# Editing a minibinder against VirE

The target is the VirE protein from Bacteroidales.

Target sequence: MNILETPITVFDSVTSTNGRVSSLAKFLKDASSHQLIQQIRMTEDRAERTRLKSCLPCATISTICPDGRKADDAFEHTGLICIDIDGQDNPGFGSGAELKAEVCKVAEVAYCAISASGNGCFAIFLLTHPENHLGHFLALQRLFRSRLGIVIDGQCKDVKRLRFATLDSEPYINDNAEPFRIIDAKTIPKHNLTKTTAIMGQRTWNGSPEETLDKVARLTEEVVRRGIDLTDGYSNWIEIGMALANLGEAGREFFHAVSSVYPGYDRAKTDTKFTNLLRTTRKVTIATFFHQCEAHGVTLDRNY

Starting binder: MLNKEEVNKYLEYMDDLLMEKGGSLTSVKDGVVYVDMLVTDKQLKEVQKKVKEKFGVVMPTVKTKVSIEDLPQ

A model of the two together, with the target as the first chain:
């Protein structure tokens, strides 16, 4: 998805109460502040840096709010969240560039750039549930800490958090970023937890989870019964595993079953491989498994 | 230039080396090998060196992104 066309609200400075609606792309590409940003980066005095930063254009990445950005002012959520990462909060990382490199490993990051100060970075995510901005922020905070060892700025929980204009000659852009779907459980009513954490993929995909699992199980049973080797090459074996990984842990037993038809089947290797495939961004859906079965003459034919 | 049989042996050997380092081969498309970001650039270069020694070539290789919830704790 291309986040750069997303409407956002831009302000002339942090003291401006009114803004204008613009695109994320126009804000991020605006070169008018580049000379000031270079000056900020060369300034050692913290008070002078703060004064210079107060002159930068800024934006609310998460809100459309041109008529005011006070807590009680009306807004529409953009569907985006911007996370700030300050070098001072992350002393184990040597630079903003090192922080950026770590952050850009994450499949959900749609944009990442060096901050105006040069000592940190920021990252922009698409949200699946922008109505729960706080829940998404808390999940990002926890996951960045636990999985990357990165502390994010707590002020980004504010839906109207301002983002300064920046200069980065090589910004990271991922047009294929996965929308960030994790919401902190404490922000979800108890009766909805299963819907949020388990069911979200179901709404965008081909049929109910129960019907999909039944279809996969029946096809797998036929593959094993007929001794059909779906893996006519190592790359096909990986693709089958990747397709079955879309079922989460439920796909593990099916991957073992279809792999067991192959004479070189190694249980331990297959198990480790599936675990690793669960961890990666998937380029295929469960439909790939169905297509591979059909290509090998295995269907849920009524003549069976 | 590898034939189909040699490509399969290449991919299996490379994936075994990646898996020893905690990584994985994730796909192969149009002659490009995709590996996950869990291996470092240094580790990938070590794997590619061993692959080149055994097969005489290194296929084009790209590191894929990993969902943040799937990164090791």
């Amino acid at each position: 998805m291309n986040i750069l066309e997303t409407p956002i609200t831009v302000f002339d400075s942090v003291t401006s109460t009114n803004g204008r609606v613009s695109s994320l792309a126009k804000f991020l590409k605006d070169a008018s502040s580049h000379q000031l940003i270079q000056q900020i980066r060369m300034t050692e005095d913290r008070a002078e840096r703060t004064r210079l930063k107060s002159c930068l254009p800024c934006a609310t990445i998460s809100t459309i709010c041109p008529d005011g950005r006070k807590a009680d002012d009306a807004f529409e959520h953009t569907g985006l969240i911007c996370i700030d990462i300050d070098g001072q909060d992350n002393p184990g990382f040597g630079s903003g560039a090192e922080l950026k490199a770590e952050v850009c490993k994450v499949a959900e990051v749609a944009y990442c750039a060096i901050s105006a100060s040069g000592n940190g970075c920021f990252a922009i995510f698409l949200l699946t549930h922008p109505e729960n901005h706080l829940g998404h922020f808390l999940a990002l905070q926890r996951l960045f800490r636990s999985r990357l060892g990165i502390v994010i700025d707590g002020q980004c929980k504010d839906v109207k958090r301002l983002r300064f204009a920046t200069l980065d000659s090589e910004p990271y852009i991922n047009d294929n970023a996965e929308p960030f779907r994790i919401i902190d459980a404490k922000t979800i009513p108890k009766h909805n937890l299963t819907k949020t954490t388990a069911i979200m993929g179901q709404r965008t995909w081909n049929g109910s989870p129960e019907e999909t699992l039944d279809k996969v199980a029946r096809l797998t049973e036929e593959v094993v019964r007929r001794g059909i080797d779906l893996t006519d090459g190592y790359s096909n074996w990986i693709e089958i595993g990747m397709a079955l990984a879309n079922l989460g842990e439920a796909g593990r037993e099916f991957f073992h079953a279809v792999s067991s038809v192959y004479p070189g089947y190694d249980r331990a290797k297959t198990d480790t491989k599936f675990t690793n495939l669960l961890r990666t961004t998937r380029k295929v859906t469960i439909a790939t498994f169905f297509h591979q079965c059909e290509a090998h003459g295995v269907t849920l034919d009524r003549n069976y | 230039m590898l034939n189909k049989e040699e490509v399969n042996k290449y991919l299996e050997y490379m994936d075994d080396l990646l898996m020893e380092k905690g990584g994985s081969l994730t796909s192969v498309k149009d002659g490009v090998v995709y590996v996950d970001m869990l291996v470092t650039d240094k580790q990938l270069k070590e794997v590619q060196k061993k692959v080149k020694e055994k097969f005489g070539v290194v296929m084009p290789t790209v590191k894929t992104k990993v969902s943040i919830e799937d990164l090791p704790q």

Every structure and binding outcome here is a prediction drawn from a modeled interface, not a measurement.

## Round 1

The binder's Glu12 meets target Tyr234 and Lys269, Ile68 rests against target Val106, Leu143 and Phe144, and Leu71 touches target Arg147 and Leu148. What does E12Q+I68L+L71F do?

Predicted affinity is higher, and this becomes the baseline. Gln12 keeps target Tyr234 but loses the Lys269 salt bridge. Leu68 retains its hydrophobic neighbors, adding target Phe180 and a backbone hydrogen bond to Arg147, while Phe71 moves to target Gly201 and Arg282. Leucine may fit the hydrophobic patch better, but no single edit can be credited.

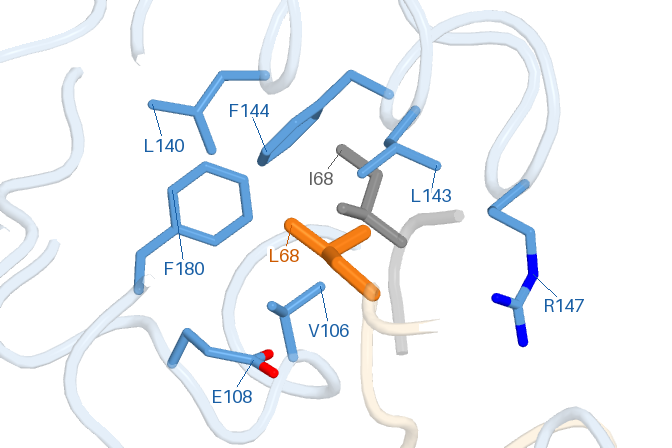
I68L, with the old side chain gray, the new one orange, and target residues including Val106, Leu143, Phe144 and Phe180 blue. Only one of the repeated predictions is pictured each time, with dashes for its possible hydrogen bonds; the description keeps to bonds found in a majority of the models.

## Round 2

In the binder's loops, Leu38 grazes target Lys105 and Arg279, and Asp70 forms a salt bridge with target Arg147. How does L38I+D70Y fare?

The pair is predicted to strengthen binding and is carried forward. Ile38 leans on target Arg279, and Tyr70 lies against target Leu278 and Arg279. An aromatic ring can cover leucine and the aliphatic stem of arginine, which may repay the lost salt bridge, though Ile38 could also contribute.

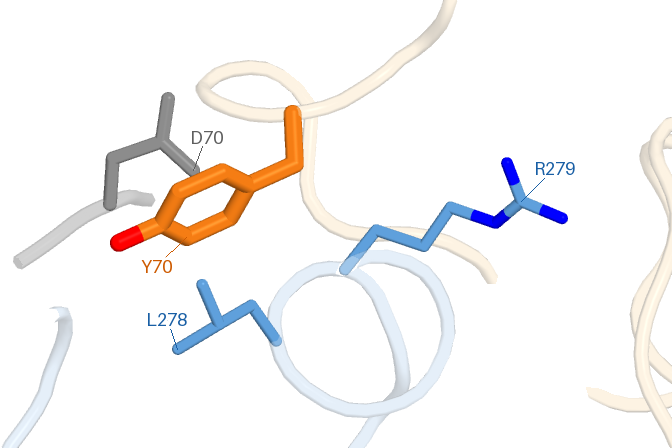
D70Y near target Leu278 and Arg279, with the old binder overlaid on the new pose.

## Round 3

The binder's helical Val7 and Glu46 have no lasting target contact, and Ser27, in the first strand, only brushes target Ile238. What follows from V7F+S27E+E46K?

The set is predicted to be neutral, so the baseline stands. Glu27 gains a salt bridge to target Lys283, while Phe7 and Lys46 find no steady partner. The cost of stripping water from the charges may cancel their attraction, or the edits may offset one another.

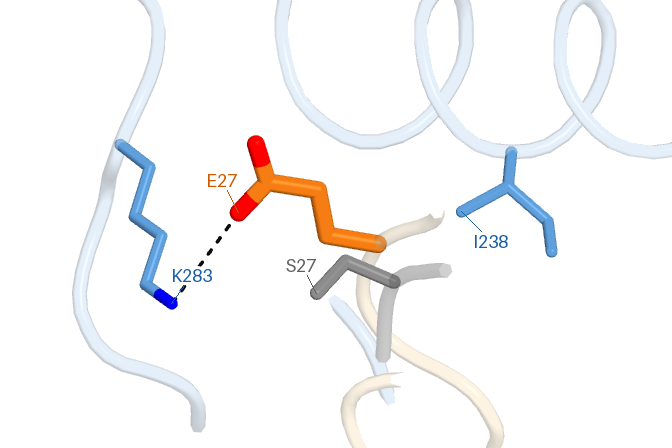
S27E with target Ile238 and Lys283.

## Round 4

The binder's Ile38, Val66 and Tyr70 all touch target Arg279, and Val66, in the tail loop, also makes backbone hydrogen bonds with target Lys105 and Ala107. What happens with I38H+V66W+Y70W?

Predicted affinity is far lower, and the edits are dropped. The binder shifts: His38 still meets target Arg279, but Trp66 loses the backbone pairing and merely skims target Thr281, and Trp70 has no stable contact. The tryptophans may be too bulky for the tail to seat, although their effects are not separated.

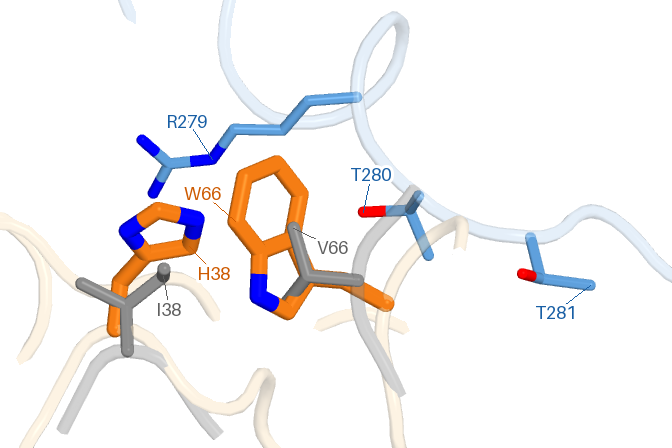
V66W and I38H near target Arg279, Thr280 and Thr281, with the old binder overlaid on the new pose.

## Round 5

Lys65, in the binder's tail, hydrogen-bonds to the backbone of target Cys104 and lies along Lys105, Ala107 and Tyr172. What is the effect of K65M?

This edit is predicted to be deleterious and is not kept. In a shifted pose, Met65 has only a backbone hydrogen bond to target Thr281, and binder Val66 and Ser67 lose their hydrogen bonds to target Lys105, Ala107 and Glu108. Methionine, flexible and lacking lysine's polar tip, may do too little to hold this stretch in place.

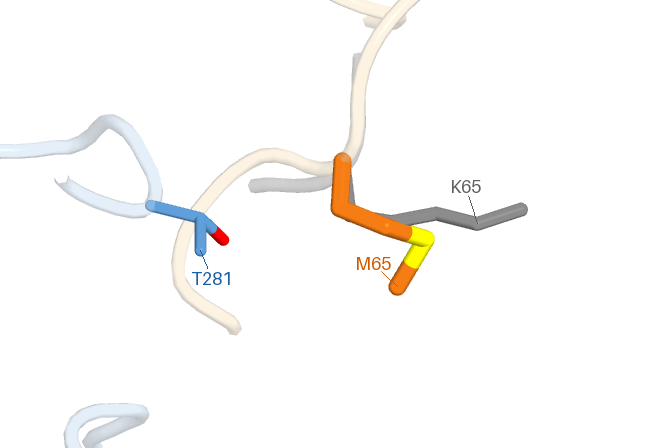
K65M near target Thr281, with the old binder overlaid on the new pose.

## Round 6

The binder's loop residue Met37 rests on target Lys105, which is also a partner of binder Lys65. What comes of M37P+K65P?

Together they are predicted to weaken binding, leaving the baseline unchanged. Pro37 still touches target Lys105. Pro65 keeps target Ala107 and bonds through its backbone to Thr281, but gives up Cys104, Lys105 and Tyr172. Proline restricts the backbone, so either edit could strain its loop, and this round cannot tell which.

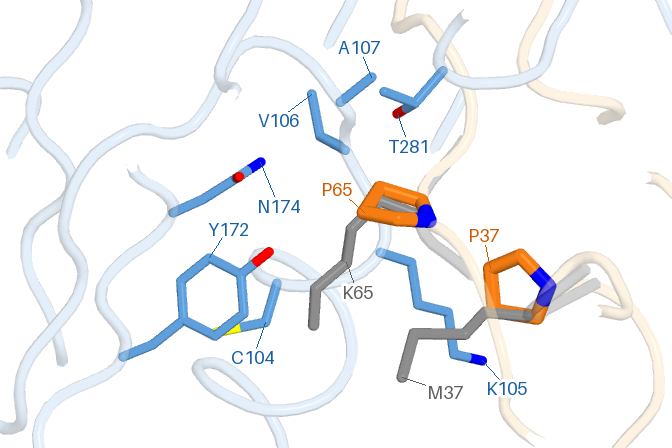
K65P and M37P with target Cys104, Lys105, Ala107, Tyr172 and Thr281.

## Round 7

The baseline still has Lys65 against target Cys104, Lys105, Ala107 and Tyr172. What does K65P do alone?

It is predicted to be beneficial and joins the baseline. Pro65 contacts only target Ala107, so the contacts do not explain the gain. Its ring may instead hold the tail in a shape ready to bind. The comparison also points to M37P as the liability in round 6.

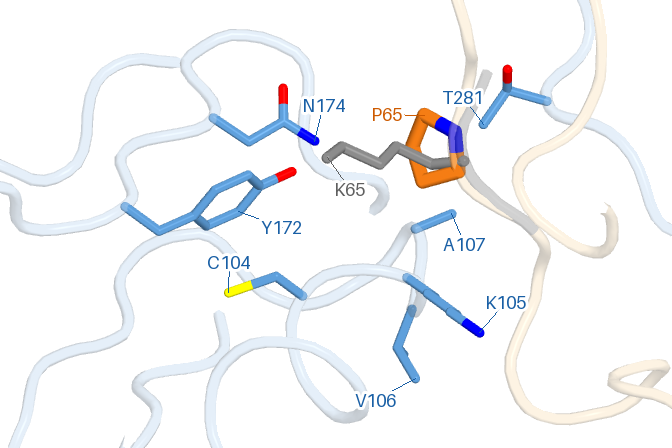
K65P with target Cys104, Lys105, Ala107 and Tyr172.

## Round 8

Asp16, in the binder's first helix, pairs with target Lys269, Met37 touches target Lys105, and Leu68 nestles among target Val106, Leu143 and Phe144. How does D16E+M37V+L68T compare?

The combination is predicted to weaken binding greatly and is discarded. Glu16 preserves the salt bridge, but Val37 and Thr68 lose steady contact, the pose moves, and binder Val66 loses its backbone pairing. Small, polar threonine probably suits the hydrophobic patch poorly, though the other edits may share the blame.

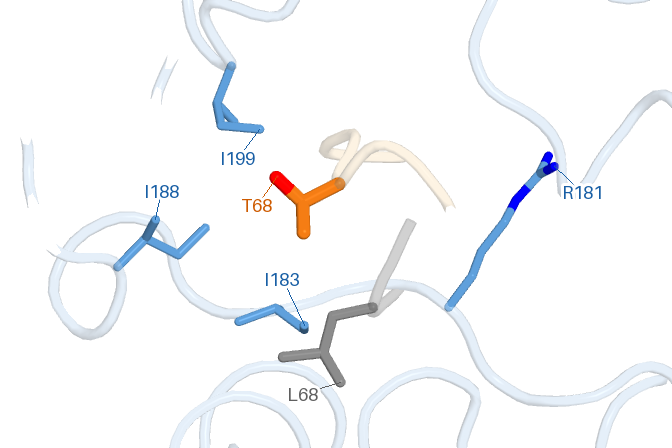
L68T with target Arg181, Ile183, Ile188 and Ile199, the old binder overlaid on the new pose.

## Round 9

The binder's loop residue Ser24 hydrogen-bonds to target Lys273 and touches Asn276, Ile38 just reaches target Arg279, and Leu68 occupies the hydrophobic patch. What about S24W+I38Q+L68V?

Predicted affinity is much lower, so the baseline stays. The binder repositions, with Trp24 meeting target Asn276, Arg279 and Thr280 but not Lys273, and Gln38 remaining marginal. Val68 leaves the patch for a backbone bond with target Ile183. As in round 8, a shorter residue 68 may anchor the tail poorly, but that edit again has company.

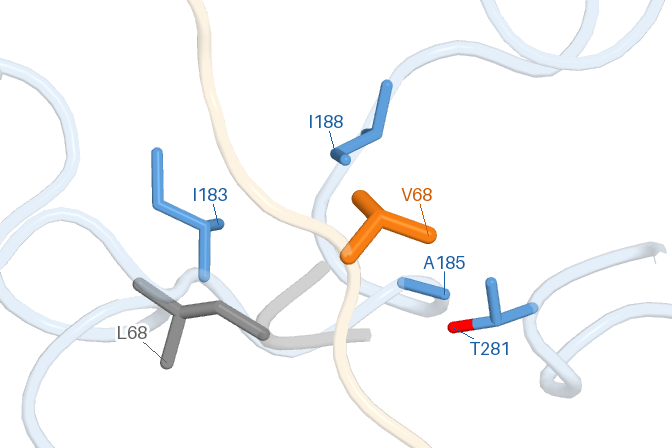
L68V with target Ile183, Ala185, Ile188 and Thr281, the old binder overlaid on the new pose.

## Round 10

Asp15, in the binder's first helix, hydrogen-bonds to target Tyr234 and forms a salt bridge with Lys273, while binder Tyr70 covers target Leu278 and Arg279. Where does D15T+Y70K lead?

The pair is predicted to be strongly deleterious and is rejected. The pose changes, Thr15 has no steady partner, and Lys70 only grazes target Arg147. Binder Asn8 and Asp16 lose polar contacts too. Removing an acid beside lysine and placing a positive charge beside arginine are both plausible causes.

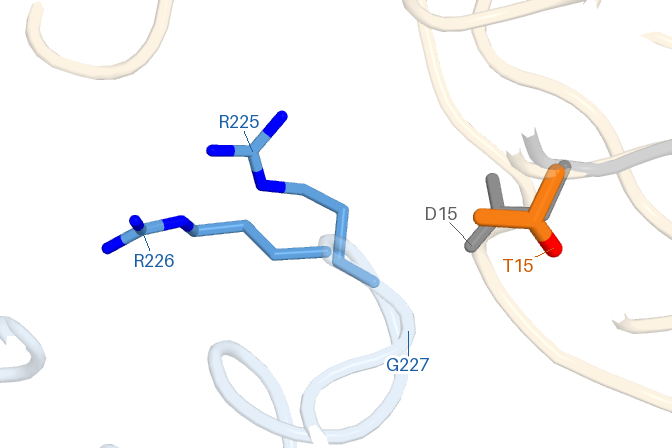
D15T with target Arg225, Arg226 and Gly227, the old binder overlaid on the new pose.

## Round 11

The binder's Ile38 makes only glancing contact with target Arg279. What does I38N change?

Predicted affinity is lower, and isoleucine stays. Asn38 makes fuller contact with target Arg279, but binder Pro72 loses its own contact with that arginine. A polar residue here may disturb the nonpolar packing around the arginine's stem.

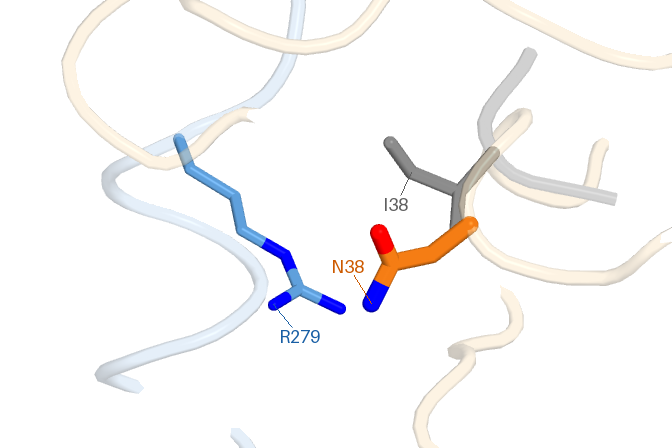
I38N beside target Arg279.

## Round 12

Thr64, in the binder's third strand, has no consistent target contact. How does T64V fare?

Predicted affinity is essentially unchanged, and the edit is not adopted. Val64 is likewise unengaged, although binder Phe71 loses contact with target Val106. Swapping similarly shaped side chains outside the contact surface probably matters little.

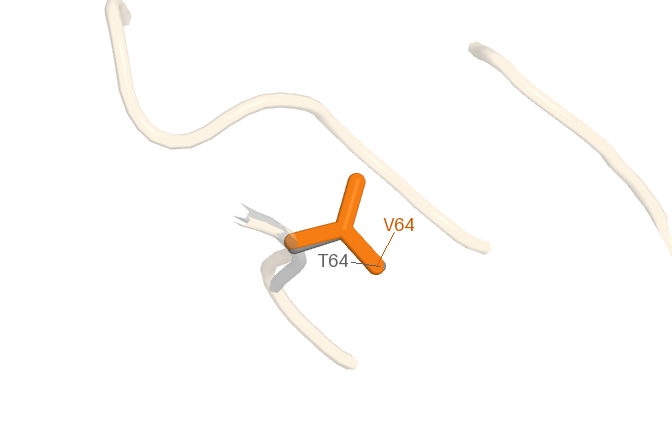
T64V, with no target residue near enough to draw.

## Round 13

The binder's Val7, Glu53 and Thr64, in the first helix, second helix and third strand, all lack steady target partners. What results from V7F+E53K+T64V?

The trio is predicted to strengthen binding and becomes the baseline. Phe7 lightly touches target Ser235, which binder Leu11 now also contacts, while Lys53 and Val64 stay unengaged. The first helix may seat more snugly, or the charge reversal may act indirectly. Since V7F and T64V each appeared in a neutral round, the cause remains uncertain.

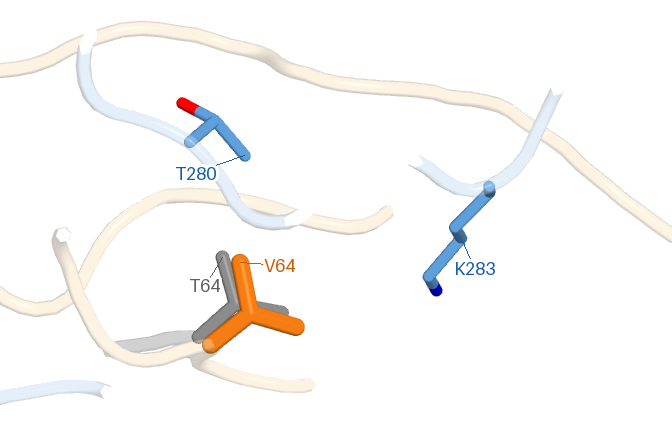
T64V with target Thr280 and Lys283.

## Round 14

Tyr34, in the binder's second strand, makes no lasting contact with the target. What does Y34W bring?

It is predicted to be deleterious, so tyrosine is retained. Trp34 reaches target Lys283, and binder Pro65 gains contact with target Lys105. These additions do not explain the loss, though the larger ring might strain the binder's own fold.

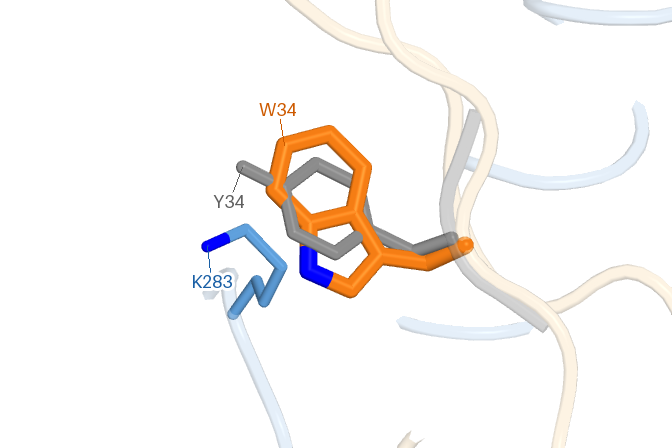
Y34W beside target Lys283.

## Round 15

Asp36, also in the binder's second strand, forms a salt bridge with target Arg279. What is the effect of D36E?

The edit is predicted to weaken binding and is set aside. Glu36 keeps the salt bridge and binder Pro65 gains target Lys105 and Val106, but binder Leu11 loses target Ser235. The extra methylene may nudge the partners out of their preferred alignment.

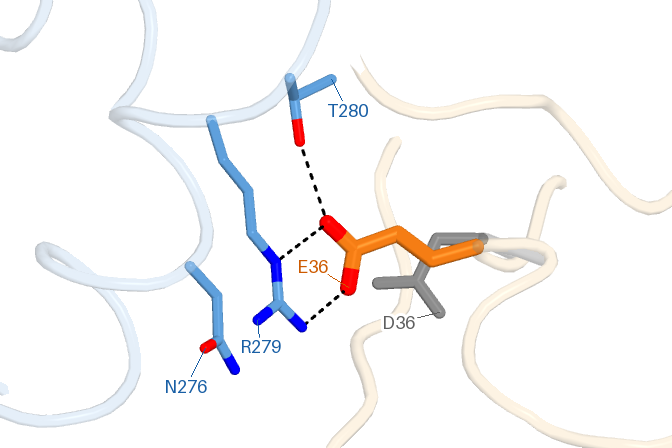
D36E with target Asn276, Arg279 and Thr280.

## What the predictions favor

The best design comes from round 13. It carries V7F+E12Q+L38I+E53K+T64V+K65P+I68L+D70Y+L71F, and its predicted affinity is far higher than the starting binder's, with a confidently modeled interface.

Final binder: MLNKEEFNKYLQYMDDLLMEKGGSLTSVKDGVVYVDMIVTDKQLKEVQKKVKKKFGVVMPTVKVPVSLEYFPQ

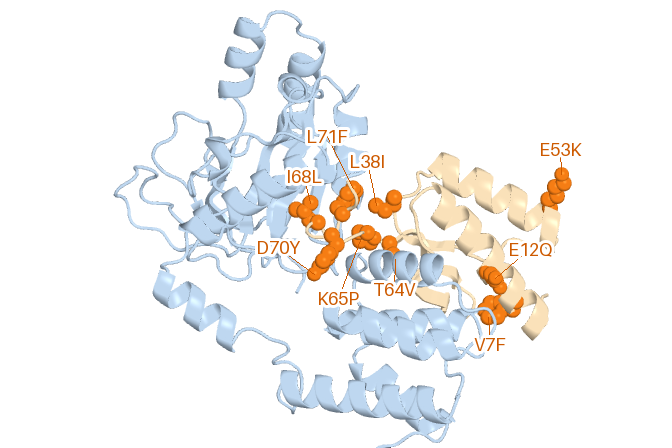
The final complex, with the target pale blue, the binder pale orange, and side chains that differ from the start as orange spheres.

The predictions favor a well-seated binder tail. Proline is the best residue tried at 65, and Val66 pairs its backbone with target Lys105 and Ala107. Leucine at 68 suits target Val106, Leu143 and Phe144, and tyrosine at 70 covers target Leu278 and Arg279, although support for positions 66, 68 and 70 comes from combined edits.

Elsewhere, the favored binder offers acids to the target's basic residues: Asp15 to Lys273, Asp16 to Lys269, and Asp36, in preference to glutamate, to Arg279. It also keeps nonpolar Met37 and Ile38 near target Lys105 and Arg279.

Single edits argue against Trp34, Glu36, Asn38 and Met65 in the binder, and a paired comparison argues against Pro37. The largest predicted losses come with combinations that shrink residue 68, put tryptophans in the tail, or replace Asp15 and Tyr70 together, all of which shift the pose.